A protein surface that mixes nonpolar and charged side chains poses a problem of balance. A binder must shield the oily groups from water while leaving every buried charge or hydrogen-bonding group with a partner. Here the surface belonged to a DNA alkylation repair protein from Bacteroidota, possibly a single domain of it, and the binder was a helical miniprotein of 65 residues. All structures and outcomes below were computed, and none was measured in an assay.

Target sequence: MPVTLIKHIKKTRQVMPSIIFVEKLMTDPEREVHQGMGWFLREAWKISPAEVEPFLLKYKDTAPRLILQYACEKMTAENKLRFRRAK

Starting binder: SAEEVRIQYDAGMQIYNLIAAEPGASRIAILVLKKVVKYMPPKVQEMLNEVIKQKEAEYEAELNQ

Predicted structure:
Amino acid sequence: MPVTLIKHIKKTRQVMPSIIFVEKLMTDPEREVHQGMGWFLREAWKISPAEVEPFLLKYKDTAPRLILQYACEKMTAENKLRFRRAK
Amino acid sequence: SAEEVRIQYDAGMQIYNLIAAEPGASRIAILVLKKVVKYMPPKVQEMLNEVIKQKEAEYEAELNQ
């Protein structure tokens, strides 16, 4: 599934239909889902940071840390701070 | 809200067409589909459940080769 969605967003350059399709998985408890979600969101961010960053902000305090860690991996250190979980 | 349902319907149909056209299946792909389907509007659920059934059959057939 992550591979399928990544191929699709690279071909179409549209990230939001895929994000909407999997949005409810941002709070799923399974680690395999977290890894796939993080990978997909990292690739989506490369295509459209303007659409993906608000989505990450929406979930920064509720999503598993692994999703955010993977999704933000390629950001600058300064930009990553925006998506840290509040304590 | 009705707008949220429409947005989910449009996204669901786009991804359904993508998945239905793609040959083969993986265990993770089937797992994700089964988790997502319950959040989709009823018409999208119906279509996704048929694709899930097809992908399960394809996956099981590949395991028996």
């Amino acid at each position: 599934m992550p591979v399928t969605l990544i191929k699709h967003i690279k071909k179409t350059r549209q990230v939001m239909p895929s994000i909407i399709f999997v949005e409810k998985l941002m709070t799923d408890p399974e680690r395999e889902v977290h890894q796939g979600m993080g990978w997909f969101l990292r690739e989506a961010w490369k295509i459209s940071p303007a659409e993906v960053e608000p989505f990450l902000l929406k979930y920064k305090d509720t999503a598993p840390r692994l999703i955010l860690q993977y999704a933000c991996e390629k950001m600058t250190a300064e930009n990553k701070l925006r998506f840290r979980r509040a304590k | 809200s009705a707008e949220e349902v429409r947005i989910q319907y449009d996204a669901g149909m786009q991804i359904y067409n993508l998945i239905a056209a793609e040959p083969g299946a993986s265990r993770i792909a089937i797992l994700v589909l089964k988790k997502v389907v319950k959040y989709m509007p009823p018409k999208v659920q119906e279509m996704l459940n048929e694709v899930i059934k097809q992908k399960e059959a394809e996956y099981e057939a590949e395991l028996n080769q």

In the starting model, the binder's first helix lay against target P17, I20 and F21 and reached toward the target's N-terminus. Its second helix met target M1, F21 and L25 and the acidic residues D28, E30 and E32. Each variant was built on, and compared with, the best design so far, called the baseline.

Once R27->K was in the sequence, predicted affinity was lower. R27, on the second helix, had formed a salt bridge with target E32, whereas lysine found no steady partner, and binder K35 also lost its packing against target E30. Since the charge was unchanged, arginine's longer reach and broader guanidinium group probably made the difference.

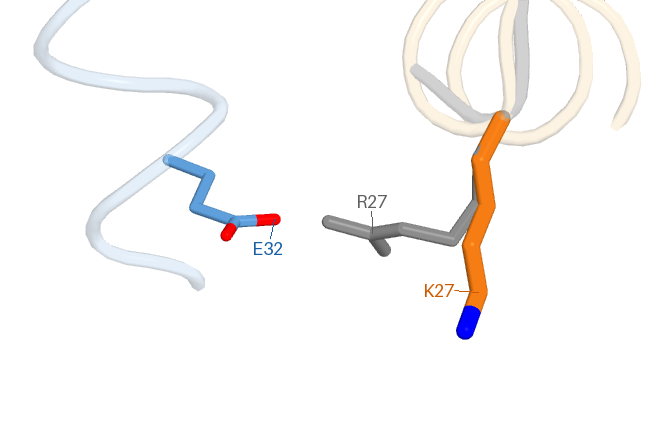
R27->K beside target E32, with the old side chain in gray, the new one in orange and target residues in blue. Each close-up shows one of several predicted models, with close polar atoms joined by dashes; some don't hold up in repeat predictions, and the text doesn't count them.

The I15->V variant was predicted to bind less tightly than the baseline. From the first helix, isoleucine had touched target L5 and F21. Valine, one carbon smaller, kept only F21, and binder K35 again lost its packing against target E30. The shorter side chain apparently could not span the nonpolar patch.

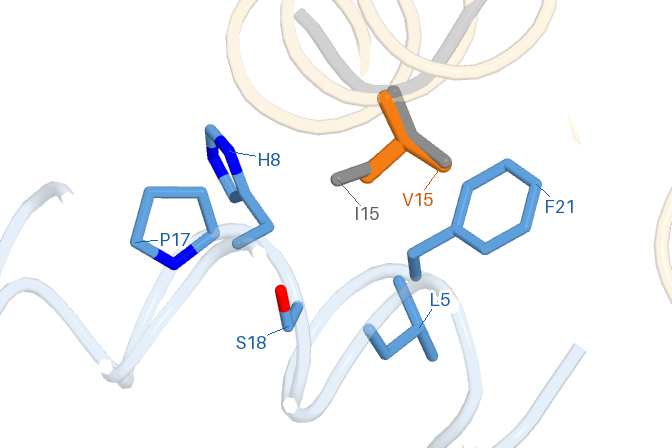
I15->V among target L5, H8, P17, S18 and F21.

E22->S rendered the binder far less sticky in the prediction. E22, in the loop after the first helix, had rested against target T4 and hydrogen-bonded to it. With serine, the binder could not be placed reliably. Serine may have been too small to keep that contact or supply another.

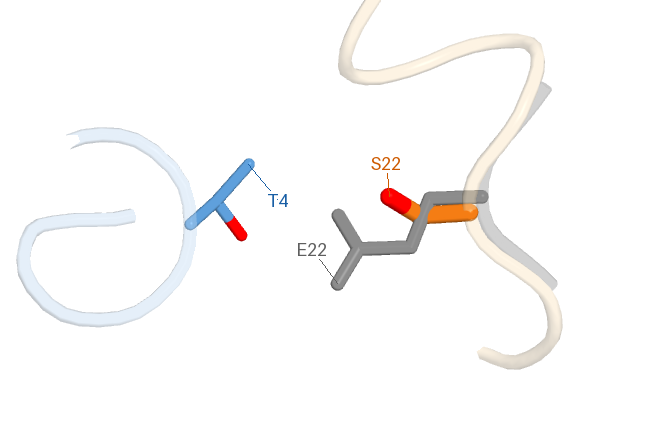
E22->S near target T4, with the variant laid onto the earlier design's pose.

With G12->S in the first helix, computed affinity fell. Glycine had only grazed target F21, and serine pressed against the ring. Binder I15 gained contact with target P17 and S18, but binder I7 lost target I20 and binder L33 lost target F21. Adding a polar side chain here seemed to disturb more packing than it supplied.

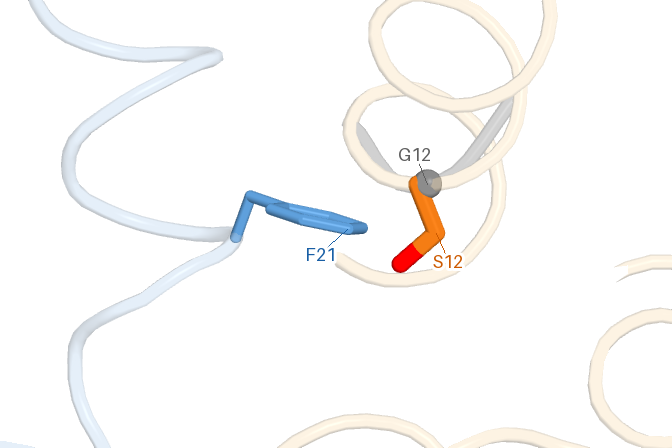
G12->S beside target F21.

The complex with the I19->V variant was modelled as far weaker than the baseline. I19, on the first helix, had lain against target M1 and F21, and valine left no dependable binding geometry. As at position 15, the missing carbon may have been needed to reach nonpolar partners.

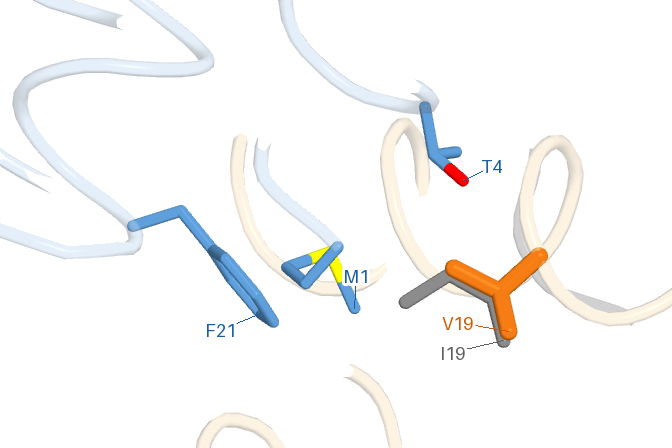
I19->V with target M1, T4 and F21.

V36->T sharply reduced the binder's predicted grip. V36, on the second helix, had nestled against target F21 and L25, and the variant gave no trustworthy pose. Threonine has nearly the shape of valine but exchanges a methyl for a hydroxyl, so the likely cost was burying a polar group against hydrocarbon.

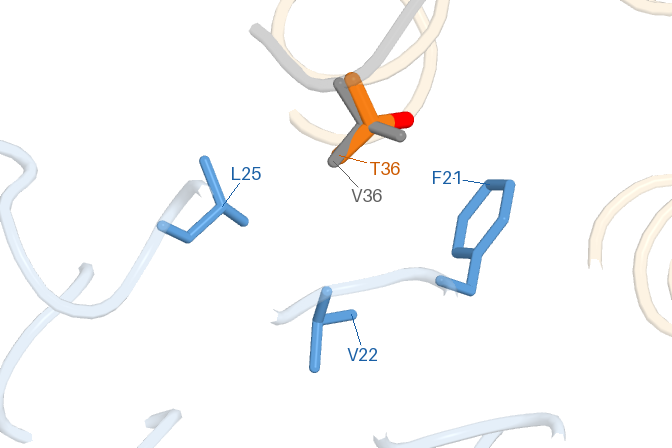
V36->T with target F21, V22 and L25.

Once I15->E, R27->Y and A29->I were introduced together, expected affinity was far lower, and no convincing complex emerged. Glutamate put a charge where isoleucine had met target L5 and F21, tyrosine removed the cation that paired with target E32, and isoleucine added bulk where A29 had touched target M1. Any of these could have contributed.

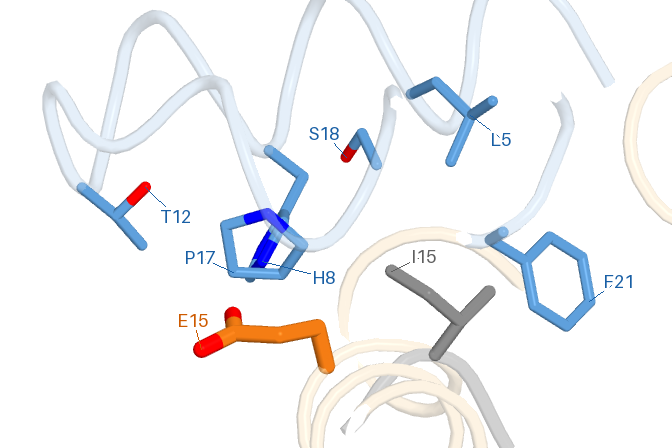
I15->E laid onto the earlier design's pose, near target L5, H8, T12, P17, S18 and F21.

The L48->F variant was predicted to bind far less tightly than the baseline. L48 had reached target F21 from the third helix, and with phenylalanine the binder's placement became uncertain. Both residues are hydrophobic, but a rigid ring may have crowded the interface or the binder's own core. The starting design remained the baseline.

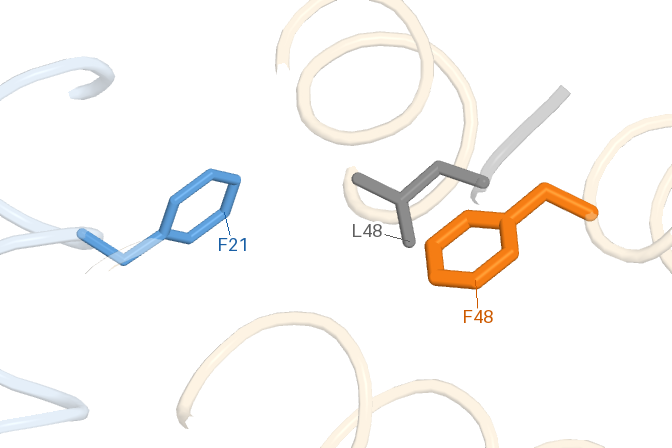
L48->F beside target F21.

Together, Q8->E, I15->F and E22->V made the binder far stickier in the prediction, and this variant became the baseline. The binder shifted on the target. F15 kept target F21, left L5, and met S18, V22 and F40. In the binder's loop, V22 lay against target W39 in place of the old hydrogen bond to target T4, pairing a nonpolar side chain with an aromatic ring. Position 8, on the first helix, stayed peripheral, brushing target F21 instead of I20 and K24.

The shift also changed the partners of unmutated residues. The backbone of binder A11 and the side chain of binder Q14 now hydrogen-bonded to target S18, and binder L18 sat against target F40, E43, A44 and I47, while packing on target I20 was lost. The new surface seemed to suit the binder better, but this variant could not show which mutation was responsible.

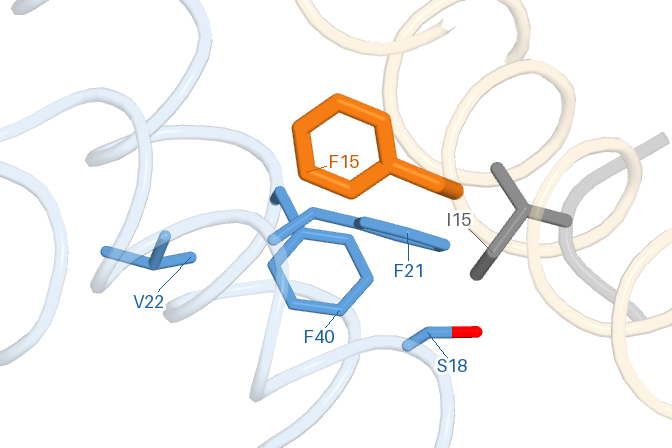
I15->F with target S18, F21, V22 and F40, the old binder laid onto the new pose.

With E8->D, F15->H and L18->P in place, computed affinity was far lower, and the binder had no reliable position. Aspartate shortened a side chain that hardly met the target, while histidine put a more polar ring among target F21, V22 and F40. Proline removed leucine's reach toward target F40 and I47 and, lacking an amide hydrogen, may have broken the first helix. These effects could not be separated.

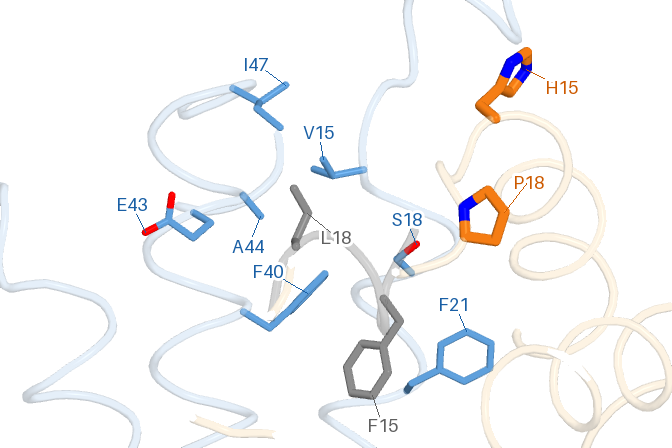
L18->P and F15->H laid onto the earlier design's pose, near target V15, S18, F21, F40, E43, A44 and I47.

The variant carrying E3->F, A11->S and V22->P was expected to bind far less tightly than the baseline. E3 had made no steady contact, but A11 had fitted closely against target P17 and S18, and binder V22 had met target W39. Serine might have crowded that close fit, or proline might have reshaped the loop. Without a credible pose, neither idea could be checked.

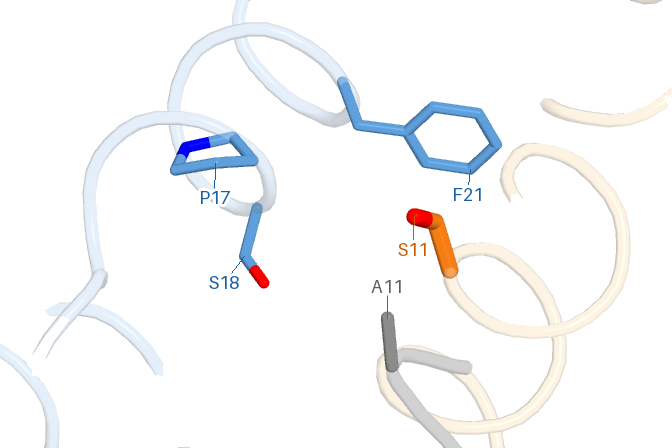
A11->S with target P17, S18 and F21.

F15->I rendered the binder stickier in the model and was carried into the baseline. Isoleucine kept target S18, V22 and F40 but gave up F21, against which binder E8 now settled. A branched aliphatic side chain apparently fitted this site better than a ring. Because the mutation restored the original residue, the earlier gain had not required phenylalanine, which left Q8->E, E22->V or their combination as its source.

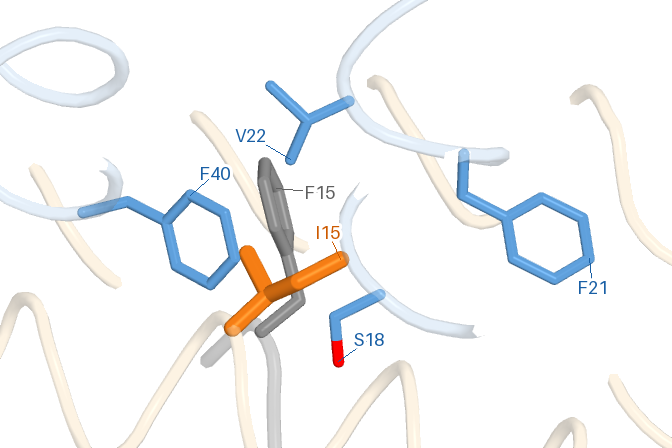
F15->I among target S18, F21, V22 and F40.

Once Q14->L, L18->T and K35->F were present, predicted affinity was far lower. Leucine still touched target Q14 but could not make glutamine's hydrogen bonds to that residue's backbone and to target S18. Threonine kept target F40 and E43 but lost A44 and I47. On the second helix, phenylalanine retained target L25 and V33 but forfeited lysine's salt bridges to target D28 and E30. New contacts from binder I19 to target W39 and binder Y39 to target L25 evidently did not offset the combined losses.

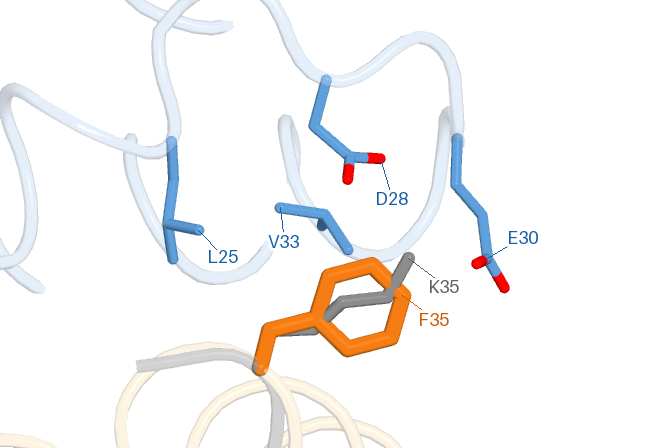
K35->F with target L25, D28, E30 and V33.

The complex with the K35->E variant was computed to be far weaker than the baseline. Lysine had laid its hydrocarbon stem along target L25 and V33 and offered its positive tip to target D28 and E30. With glutamate, no well-defined pose remained. Repulsion between carboxylates was the likely cause, and here the effect belonged to position 35 alone.

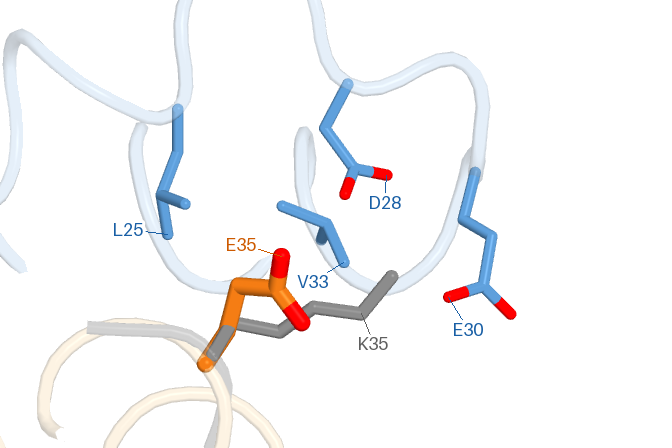
K35->E laid onto the earlier design's pose, near target L25, D28, E30 and V33.

M40->F left the binder about as sticky as before in the prediction, and the baseline kept methionine. From the loop after the second helix, either side chain reached target F21, although binder A11 lost its contact with that ring in the variant. The position seemed to tolerate different large nonpolar shapes.

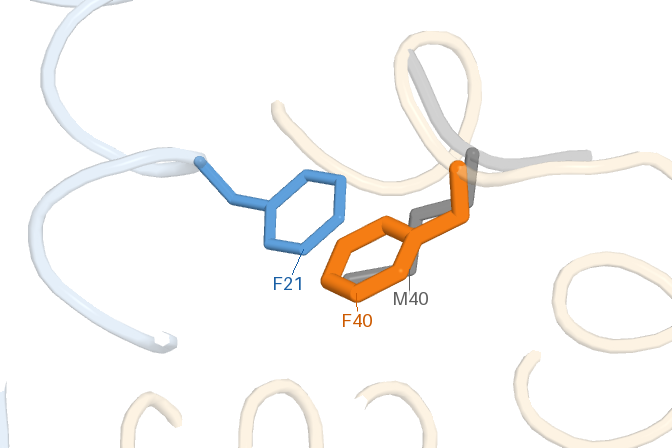
M40->F beside target F21.

With A11->G, K35->I and M40->I in the sequence, expected affinity was far lower. Glycine preserved the backbone hydrogen bond to target S18 but lost alanine's packing against target P17, S18 and F21, and may also have loosened the helix. I35 kept target L25 and V33 without the salt bridges, and I40 still touched target F21. Elsewhere, binder I15 exchanged target V22 for F21, and binder Y39 gained target L25. The lost methyl and the lost charge were both plausible causes, though neither was isolated.

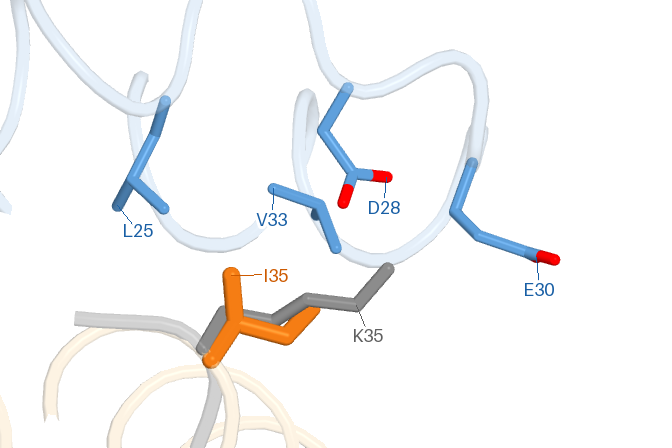
K35->I with target L25, D28, E30 and V33.

The best design overall was the baseline produced by F15->I, which differed from the start only by Q8->E and E22->V. Its interface was modelled with confidence, and it was predicted to bind far more tightly than the starting design.

Final binder: SAEEVRIEYDAGMQIYNLIAAVPGASRIAILVLKKVVKYMPPKVQEMLNEVIKQKEAEYEAELNQ

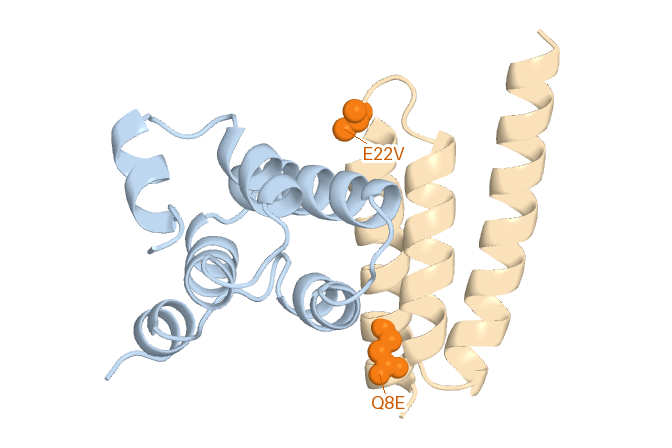
The whole final complex, with the target in pale blue, the binder in pale orange and the side chains that differ from the start as orange spheres.

The predictions favored a binder that covered the target's nonpolar surface from F21 and L25 across to W39 and F40. On the first helix, this meant a small A11 against target P17 and S18, with aliphatic I15, L18 and I19 around target F40. Binder V22 met target W39, and binder V36 covered target F21 and L25. Binder E8 also touched target F21, though its benefit was never separated from that of binder V22, and binder position 40 accepted methionine or phenylalanine.

Around this nonpolar center, the favored design used its Q14 to hydrogen-bond with target S18 and the backbone of target Q14. Long cationic side chains answered the target's acids, with K35 facing D28 and E30 and R27 facing E32. The predictions argued against reversing the charge at binder position 35, and combinations that neutralized it or introduced proline at 18 or 22 also fared poorly. In the starting pose, they disfavored shortening I15 or I19, lysine at 27, a small hydroxyl-bearing residue at 12, 22 or 36, and phenylalanine at 48.